# Side-chain edits in a minibinder against a Sulfitobacter response regulator

A histidine marked the binding site on the target, a response regulator from an unclassified Sulfitobacter (the sequence may be one domain of it). It stood on a helix just ahead of a run of small residues, across from a 66-residue minibinder. All structures and outcomes described here were predicted by computation, and none was measured in an experiment.

Target sequence: MTTDTLPEEIDGFLAAGMQGCLIKPLRTTMLRDILGRLDDFKQGQGEDIPLIDGDILLELYAVMERSAFVELLVQVVDEIEGARAQVSQYVSNNSYEQLARCAHKVAGSAAVVGASELQQAAAALETAAKVTGRATVVERFSAFDAKAVETAPVLREYRHGL

Starting binder sequence: MKIRVHPLPSKEKILRPSVEPSPDGKYNTVRLEYDGLLFEFIIEDDSPFYALAIALKEFREWRRQQ

Here is the predicted structure of the unmutated complex.
């Protein structure tokens, strides 16, 4: 098993000059590999912003094994659902420092899996908790919660398709 | 944020990105393998998932800036 998955040429790559020289050749090779995979996810990108950014999700899958990818999706779904309850409580209690921290964490979880609309809603909620008043916080909470409800089932479907 | 790229130092493949918090908790180091190379991202964020997301975004941007 391990012998079929190990590149025998790993020791041959150069580490020196990593910032400039190595990046250029790696970008070309990686881009061709990615473009070949992205042909399967071209639909919808030009006109609508999808709930899940397929390019981000494809890239995540490209750097991890299937079982690890499934585990990550489970973790992210669990964090999204848990964050809904915590955020609702913090909004009700005007606990804006805790709200901002919670929104920051769920924005990160959403970003990892390409849940771009949820990420944006969570980031907007974090900003509202830090710098605006309750009316804005309540509005942004409603938007966040709606996107969390919409996003979690889609992530579960990706998990089941694997 | 700092990015380092090395040849993979062992014959075994890294099967998933890893996130290692710093001892002082102020940053996370994200490591991933792609095309036989080890990418190492040092992210000044104490949230492991956010650090992973930032590193993956930088990795995607690196790939696009041929």

In the starting complex, binder Asp45 hydrogen-bonded to that histidine, His104. The binder's helix laid Phe49, Tyr50, Leu52 and Ala53 against the target's helices, while binder residues 15 to 17 ran alongside target Val63, Met64 and Glu65. Each mutant was compared with the parent, the best design at that point, and an edit was carried forward only if it improved the prediction.

## The first strand and the two ends of the helix

Methionine in place of Pro7 left predicted binding unchanged. The proline, on the binder's first strand, had no persistent contact with the target, whereas the methionine reached target Phe13 in a shifted pose. This added hydrophobic contact brought no net gain.

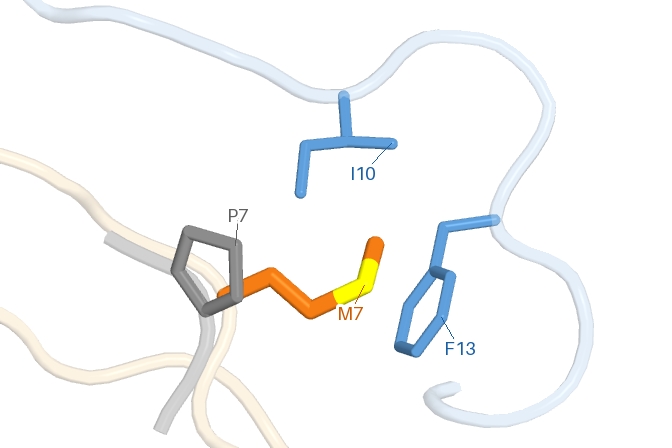
Methionine (orange) in place of binder Pro7 (gray), with target Ile10 and Phe13 in blue. Only one of the repeated predictions is pictured each time, with dashes for its possible hydrogen bonds; the text follows the consensus of the predictions, so the two can differ.

Threonine in place of Gln66 was computed to be neutral. The pose moved, but neither polar side chain engaged the target from the binder's C-terminus, so shortening it sacrificed no direct interaction.

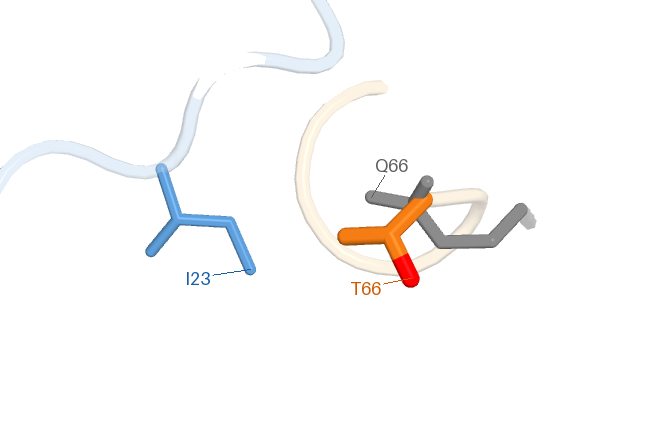
Threonine in place of binder Gln66, with target Ile23.

With tyrosine in place of Phe49, the modelled interface held steady. The phenylalanine, on the binder's helix, lay against target Leu72, Gln75, Val76, Glu79, Gly108, Ser109 and Val112. In a shifted pose, tyrosine lost Gln75 and Val76 but retained the rest. This partly polar surface seemed to accept either aromatic ring, with no advantage from the hydroxyl, and phenylalanine stayed.

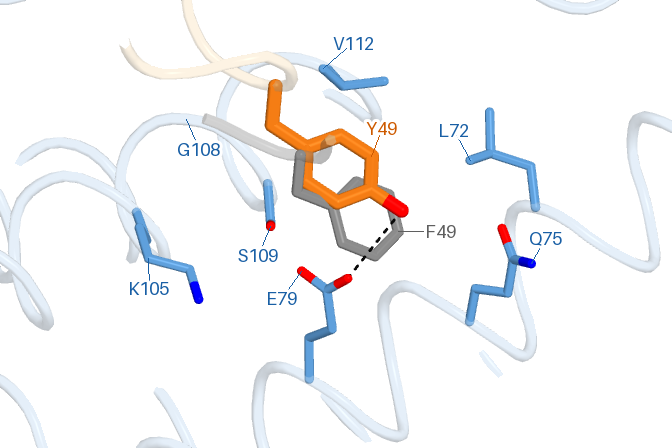
Tyrosine in place of binder Phe49, among target Leu72, Gln75, Glu79, Gly108, Ser109 and Val112.

## The loop before the helix and the C-terminus

Alanine in place of Asp45 made predicted binding much weaker. The aspartate had hydrogen-bonded to target His104 from the loop preceding the binder's helix, and the mutant could not be placed reliably on the target. A methyl group cannot form that bond, which suggested that the carboxylate helped to anchor the loop.

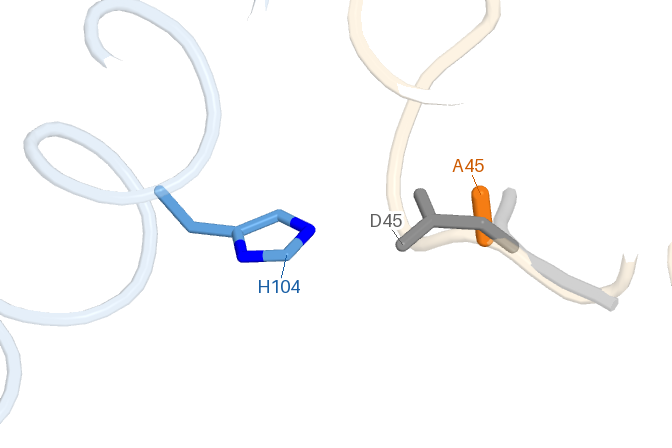
Alanine in place of binder Asp45, beside target His104.

Asparagine in place of Gln66 made no appreciable difference to predicted binding. Neither amide had a lasting target partner. As the pose shifted, binder Arg16 lost its contact with target Met64 and its salt bridge to target Glu71, so those interactions appeared dispensable in this setting.

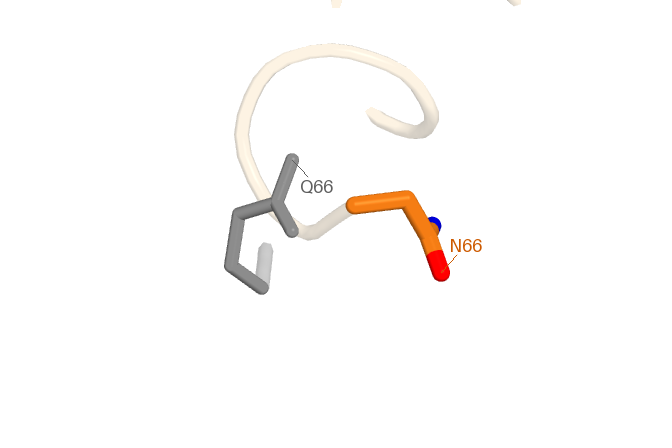
Asparagine in place of binder Gln66, with no target residue close enough to show.

With leucine in place of Ser47, the modelled interface deteriorated sharply. This binder loop serine had only grazed target His104 and Lys105, yet no dependable arrangement of the complex emerged without it. A bulky nonpolar side chain may have crowded those polar residues or distorted the loop carrying Asp45.

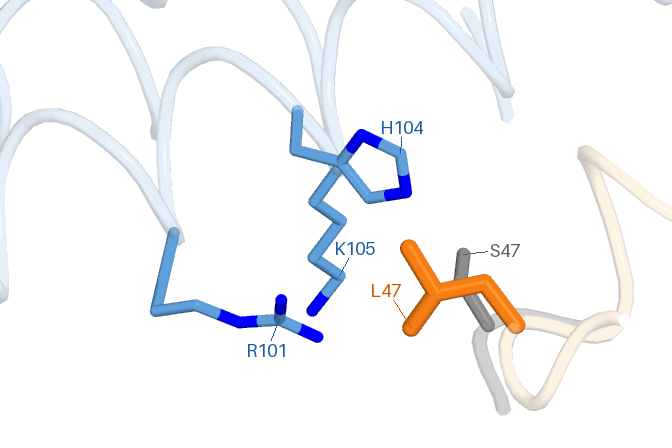
Leucine in place of binder Ser47, with target Arg101, His104 and Lys105.

Aspartate in place of Gln65 left the modelled interaction about as strong as before. At the end of the binder's helix, neither residue held a contact with the target. Although the pose shifted, the new negative charge apparently had little to interact with.

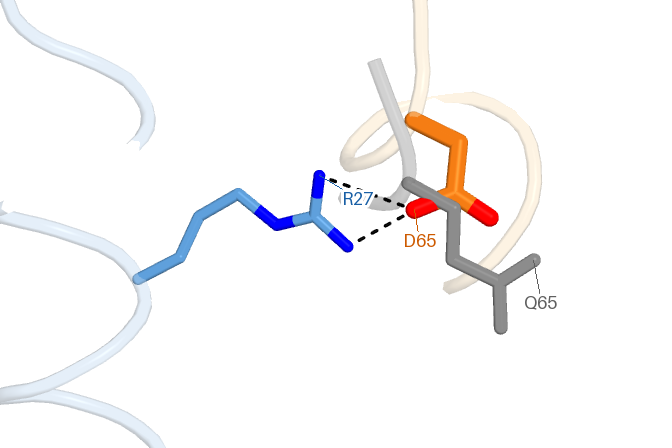
Aspartate in place of binder Gln65, with target Arg27.

Leucine in place of Asp45 was computed to be unfavorable. Leucine resembles aspartate in shape, but its side chain cannot hydrogen-bond to target His104, and the binder's placement became uncertain. The result again pointed to a polar requirement, although the contacts did not explain why the penalty was smaller than with alanine.

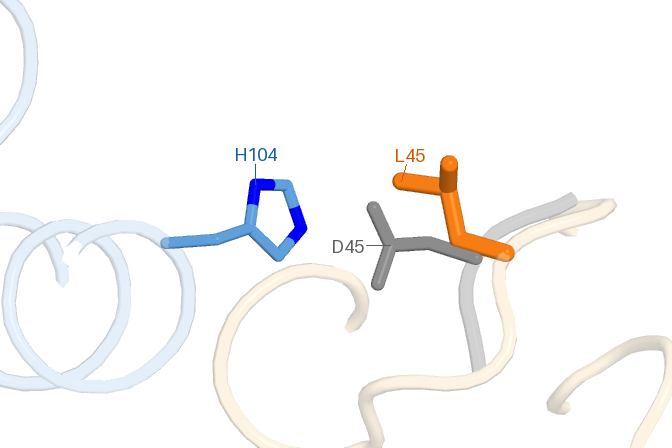
Leucine in place of binder Asp45, beside target His104.

## The helix face and the surrounding positions

Glutamate in place of Leu56 greatly reduced predicted binding. From the middle of the binder's helix, the leucine had lightly brushed target Leu60, Val63 and Val112, and the mutant had no well-defined pose. Burying a carboxylate among these nonpolar side chains would strip it of water without supplying a partner, a likely reason for the loss.

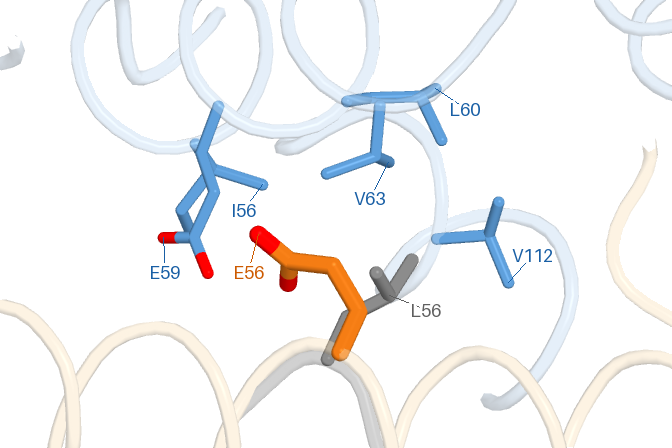
Glutamate in place of binder Leu56, with target Ile56, Glu59, Leu60, Val63 and Val112.

Methionine in place of Glu12 was neutral in the prediction. The pose moved, but this binder loop position formed no stable target contact, whether it was charged or hydrophobic.

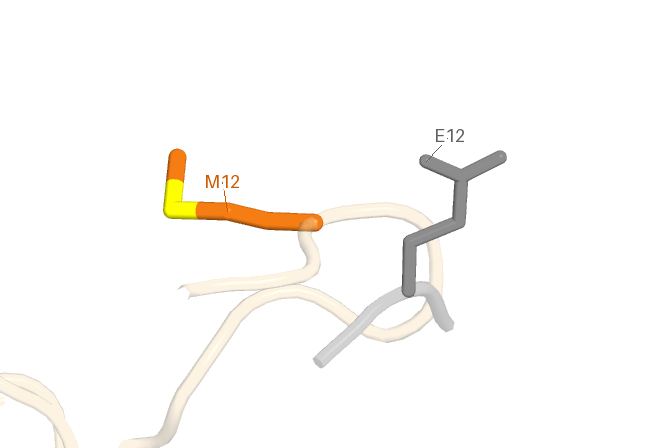
Methionine in place of binder Glu12, with no target residue near enough to draw.

With isoleucine in place of Leu52, the modelled interaction got weaker. Both isomers rested on target Val112, but the pose shifted and binder Arg16 lost contact with target Met64. Isoleucine branches closer to the backbone and may have seated the helix less well, implying that shape mattered here as well as hydrophobicity.

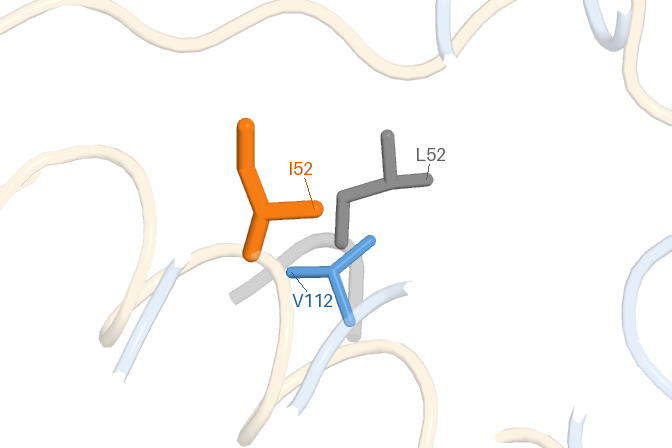
Isoleucine in place of binder Leu52, beside target Val112.

Valine in place of Pro7 did not change predicted binding appreciably. The pose shifted, and valine, like proline, made no consistent target contact. Together with the methionine mutant, this suggested that the binder's first strand did not depend on the rigid proline ring.

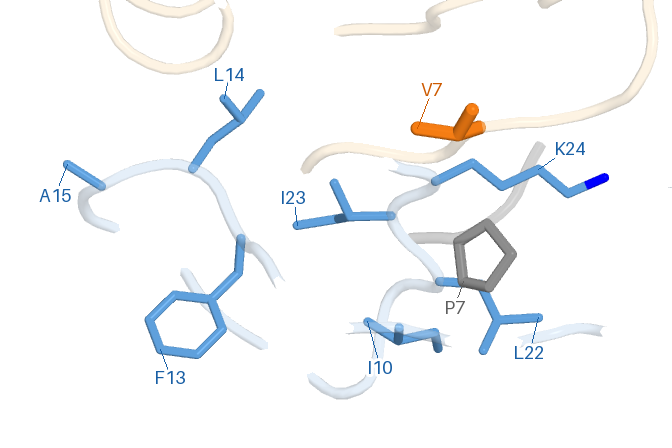
Valine in place of binder Pro7, with target residues including Ile10, Phe13, Leu14 and Ile23.

With methionine in place of Asp46, predicted binding stayed about the same. The binder adopted a different pose, but neither residue had a regular target partner. In this parent, position 46 was more tolerant than its loop neighbors Asp45 and Ser47 had been.

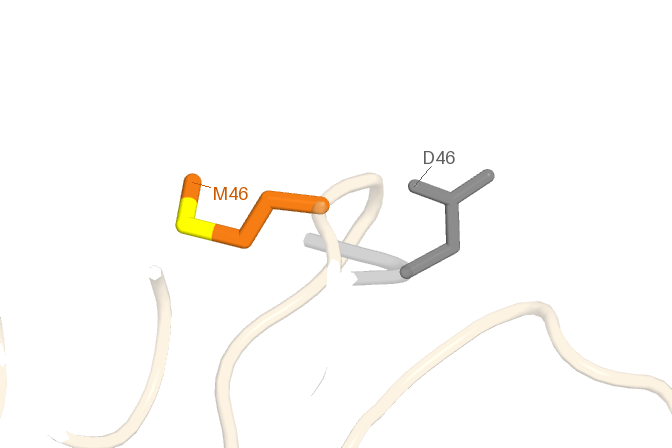
Methionine in place of binder Asp46, with no target residue within drawing range.

Phenylalanine in place of Gln65 was computed to be neither favorable nor unfavorable. In a shifted pose, the ring found no lasting contact at the helix end, just as the glutamine had found none. The starting design was still the parent.

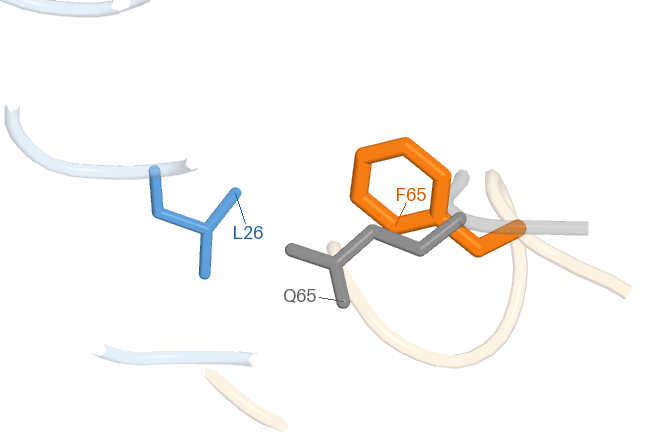
Phenylalanine in place of binder Gln65, with target Leu26.

## The middle strands, the loop and the helix

With arginine in place of Glu33, the modelled interface improved greatly. The glutamate, on the binder's third strand, had only skimmed target Val63, and the arginine made no persistent contact. The contact changes lay elsewhere in a shifted pose. Binder Leu15 moved its backbone hydrogen bond and its packing from target Glu65 to target Val63, binder Ile14 came to rest on Glu65, and binder Arg16 lost contact with target Met64.

Reversing the charge may have eased the approach to this acidic stretch of the target, which includes Glu59 and Glu65, although no salt bridge from Arg33 supported that inference. This mutant became the parent.

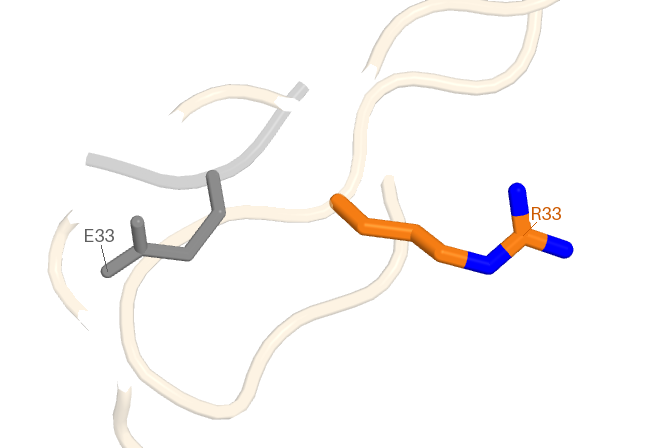
Arginine in place of binder Glu33, with no target residue close enough to appear.

On the Arg33 parent, histidine in place of Asp45 made predicted binding far weaker. The aspartate had both hydrogen-bonded to target His104 and lain against it, and the mutant gave no trustworthy pose. Histidine can form hydrogen bonds but is larger and lacks the negative charge. Taken with alanine and leucine, it suggested a need for a compact carboxylate, which polarity alone did not meet.

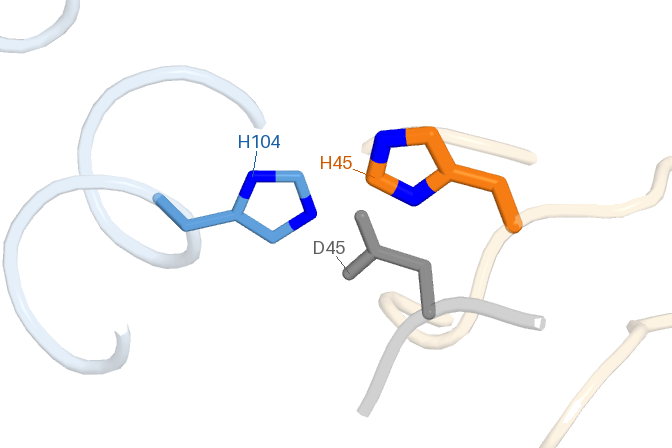
Histidine in place of binder Asp45, beside target His104.

Arginine in place of Leu52 was computed to be strongly unfavorable. The leucine had covered target Val112, whereas the mutant could not be positioned with confidence. A long, charged side chain probably fitted this nonpolar contact poorly, in keeping with the preference for leucine's shape inferred from isoleucine. Leucine was retained.

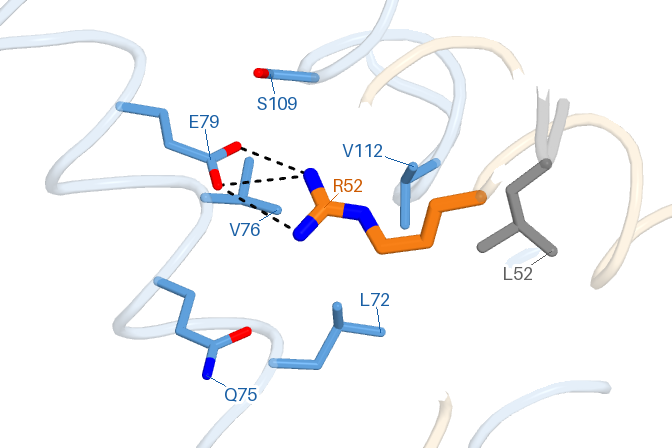
Arginine in place of binder Leu52, with target Leu72, Gln75, Val76, Glu79, Ser109 and Val112.

Isoleucine in place of Pro17 made predicted binding stronger. Both residues touched target Met64 from the binder's second strand. The pose shifted, and binder Phe49 lost its contacts with target Gly108 and Val112, so the contacts alone did not explain the gain. Isoleucine suits a strand better than proline and may also have fitted the methionine more closely. The edit was kept.

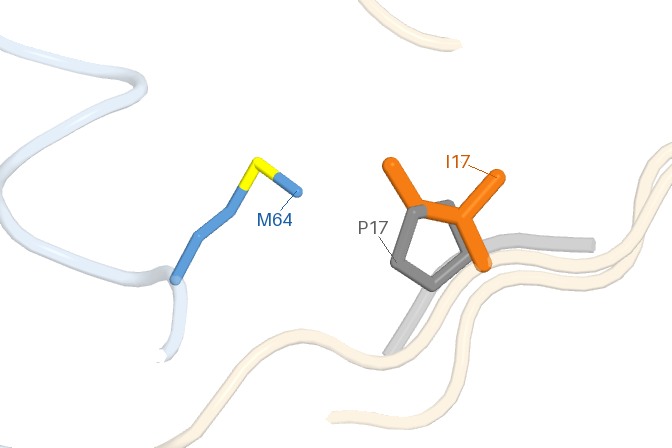
Isoleucine in place of binder Pro17, beside target Met64.

## The interface as a whole

The best design carried arginine in place of Glu33 and isoleucine in place of Pro17. Its predicted binding was much stronger than that of the starting design, and its interface was modelled with confidence.

Final binder sequence: MKIRVHPLPSKEKILRISVEPSPDGKYNTVRLRYDGLLFEFIIEDDSPFYALAIALKEFREWRRQQ

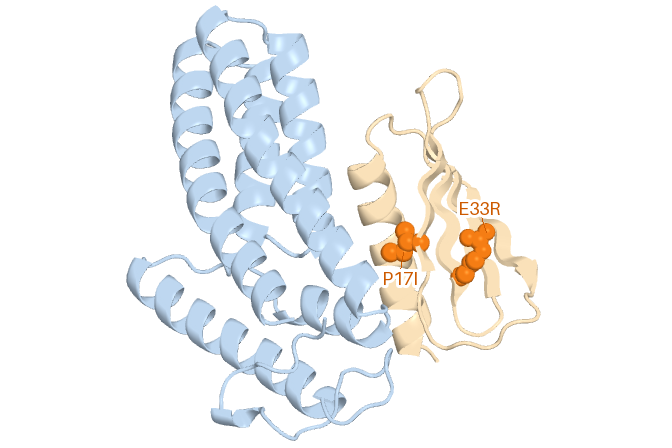
The whole final complex, with the target in pale blue, the binder in pale orange, and binder Ile17 and Arg33 as orange spheres.

Opposite target His104, the predictions favored aspartate at binder position 45 and a small serine at 47. Binder Asp46 formed a salt bridge with target Arg101 in the final complex, although it had been replaceable in the starting design.

Along the binder's helix, they favored leucine at 52 against target Val112 and leucine at 56 against target Leu60. Either phenylalanine or tyrosine served at 49, near target Glu79 and Ser109. Binder Tyr50 covered target His104, Ala107 and Gly108, binder Ala53 met target Ala111 and Val112, and binder Arg60 and Arg64 engaged target Glu59, but no edit tested these positions.

Facing target Val63, Met64 and Glu65, the favored arrangement included a backbone hydrogen bond from binder Leu15 and a hydrophobic isoleucine at 17, with arginine preferred over glutamate at 33. The edits at binder positions 7, 12, 65 and 66 offered no predicted benefit. The changes to avoid, according to the predictions, were removal of the carboxylate at 45, nonpolar bulk at 47, branching near the backbone at 52, and a charged side chain at 52 or 56.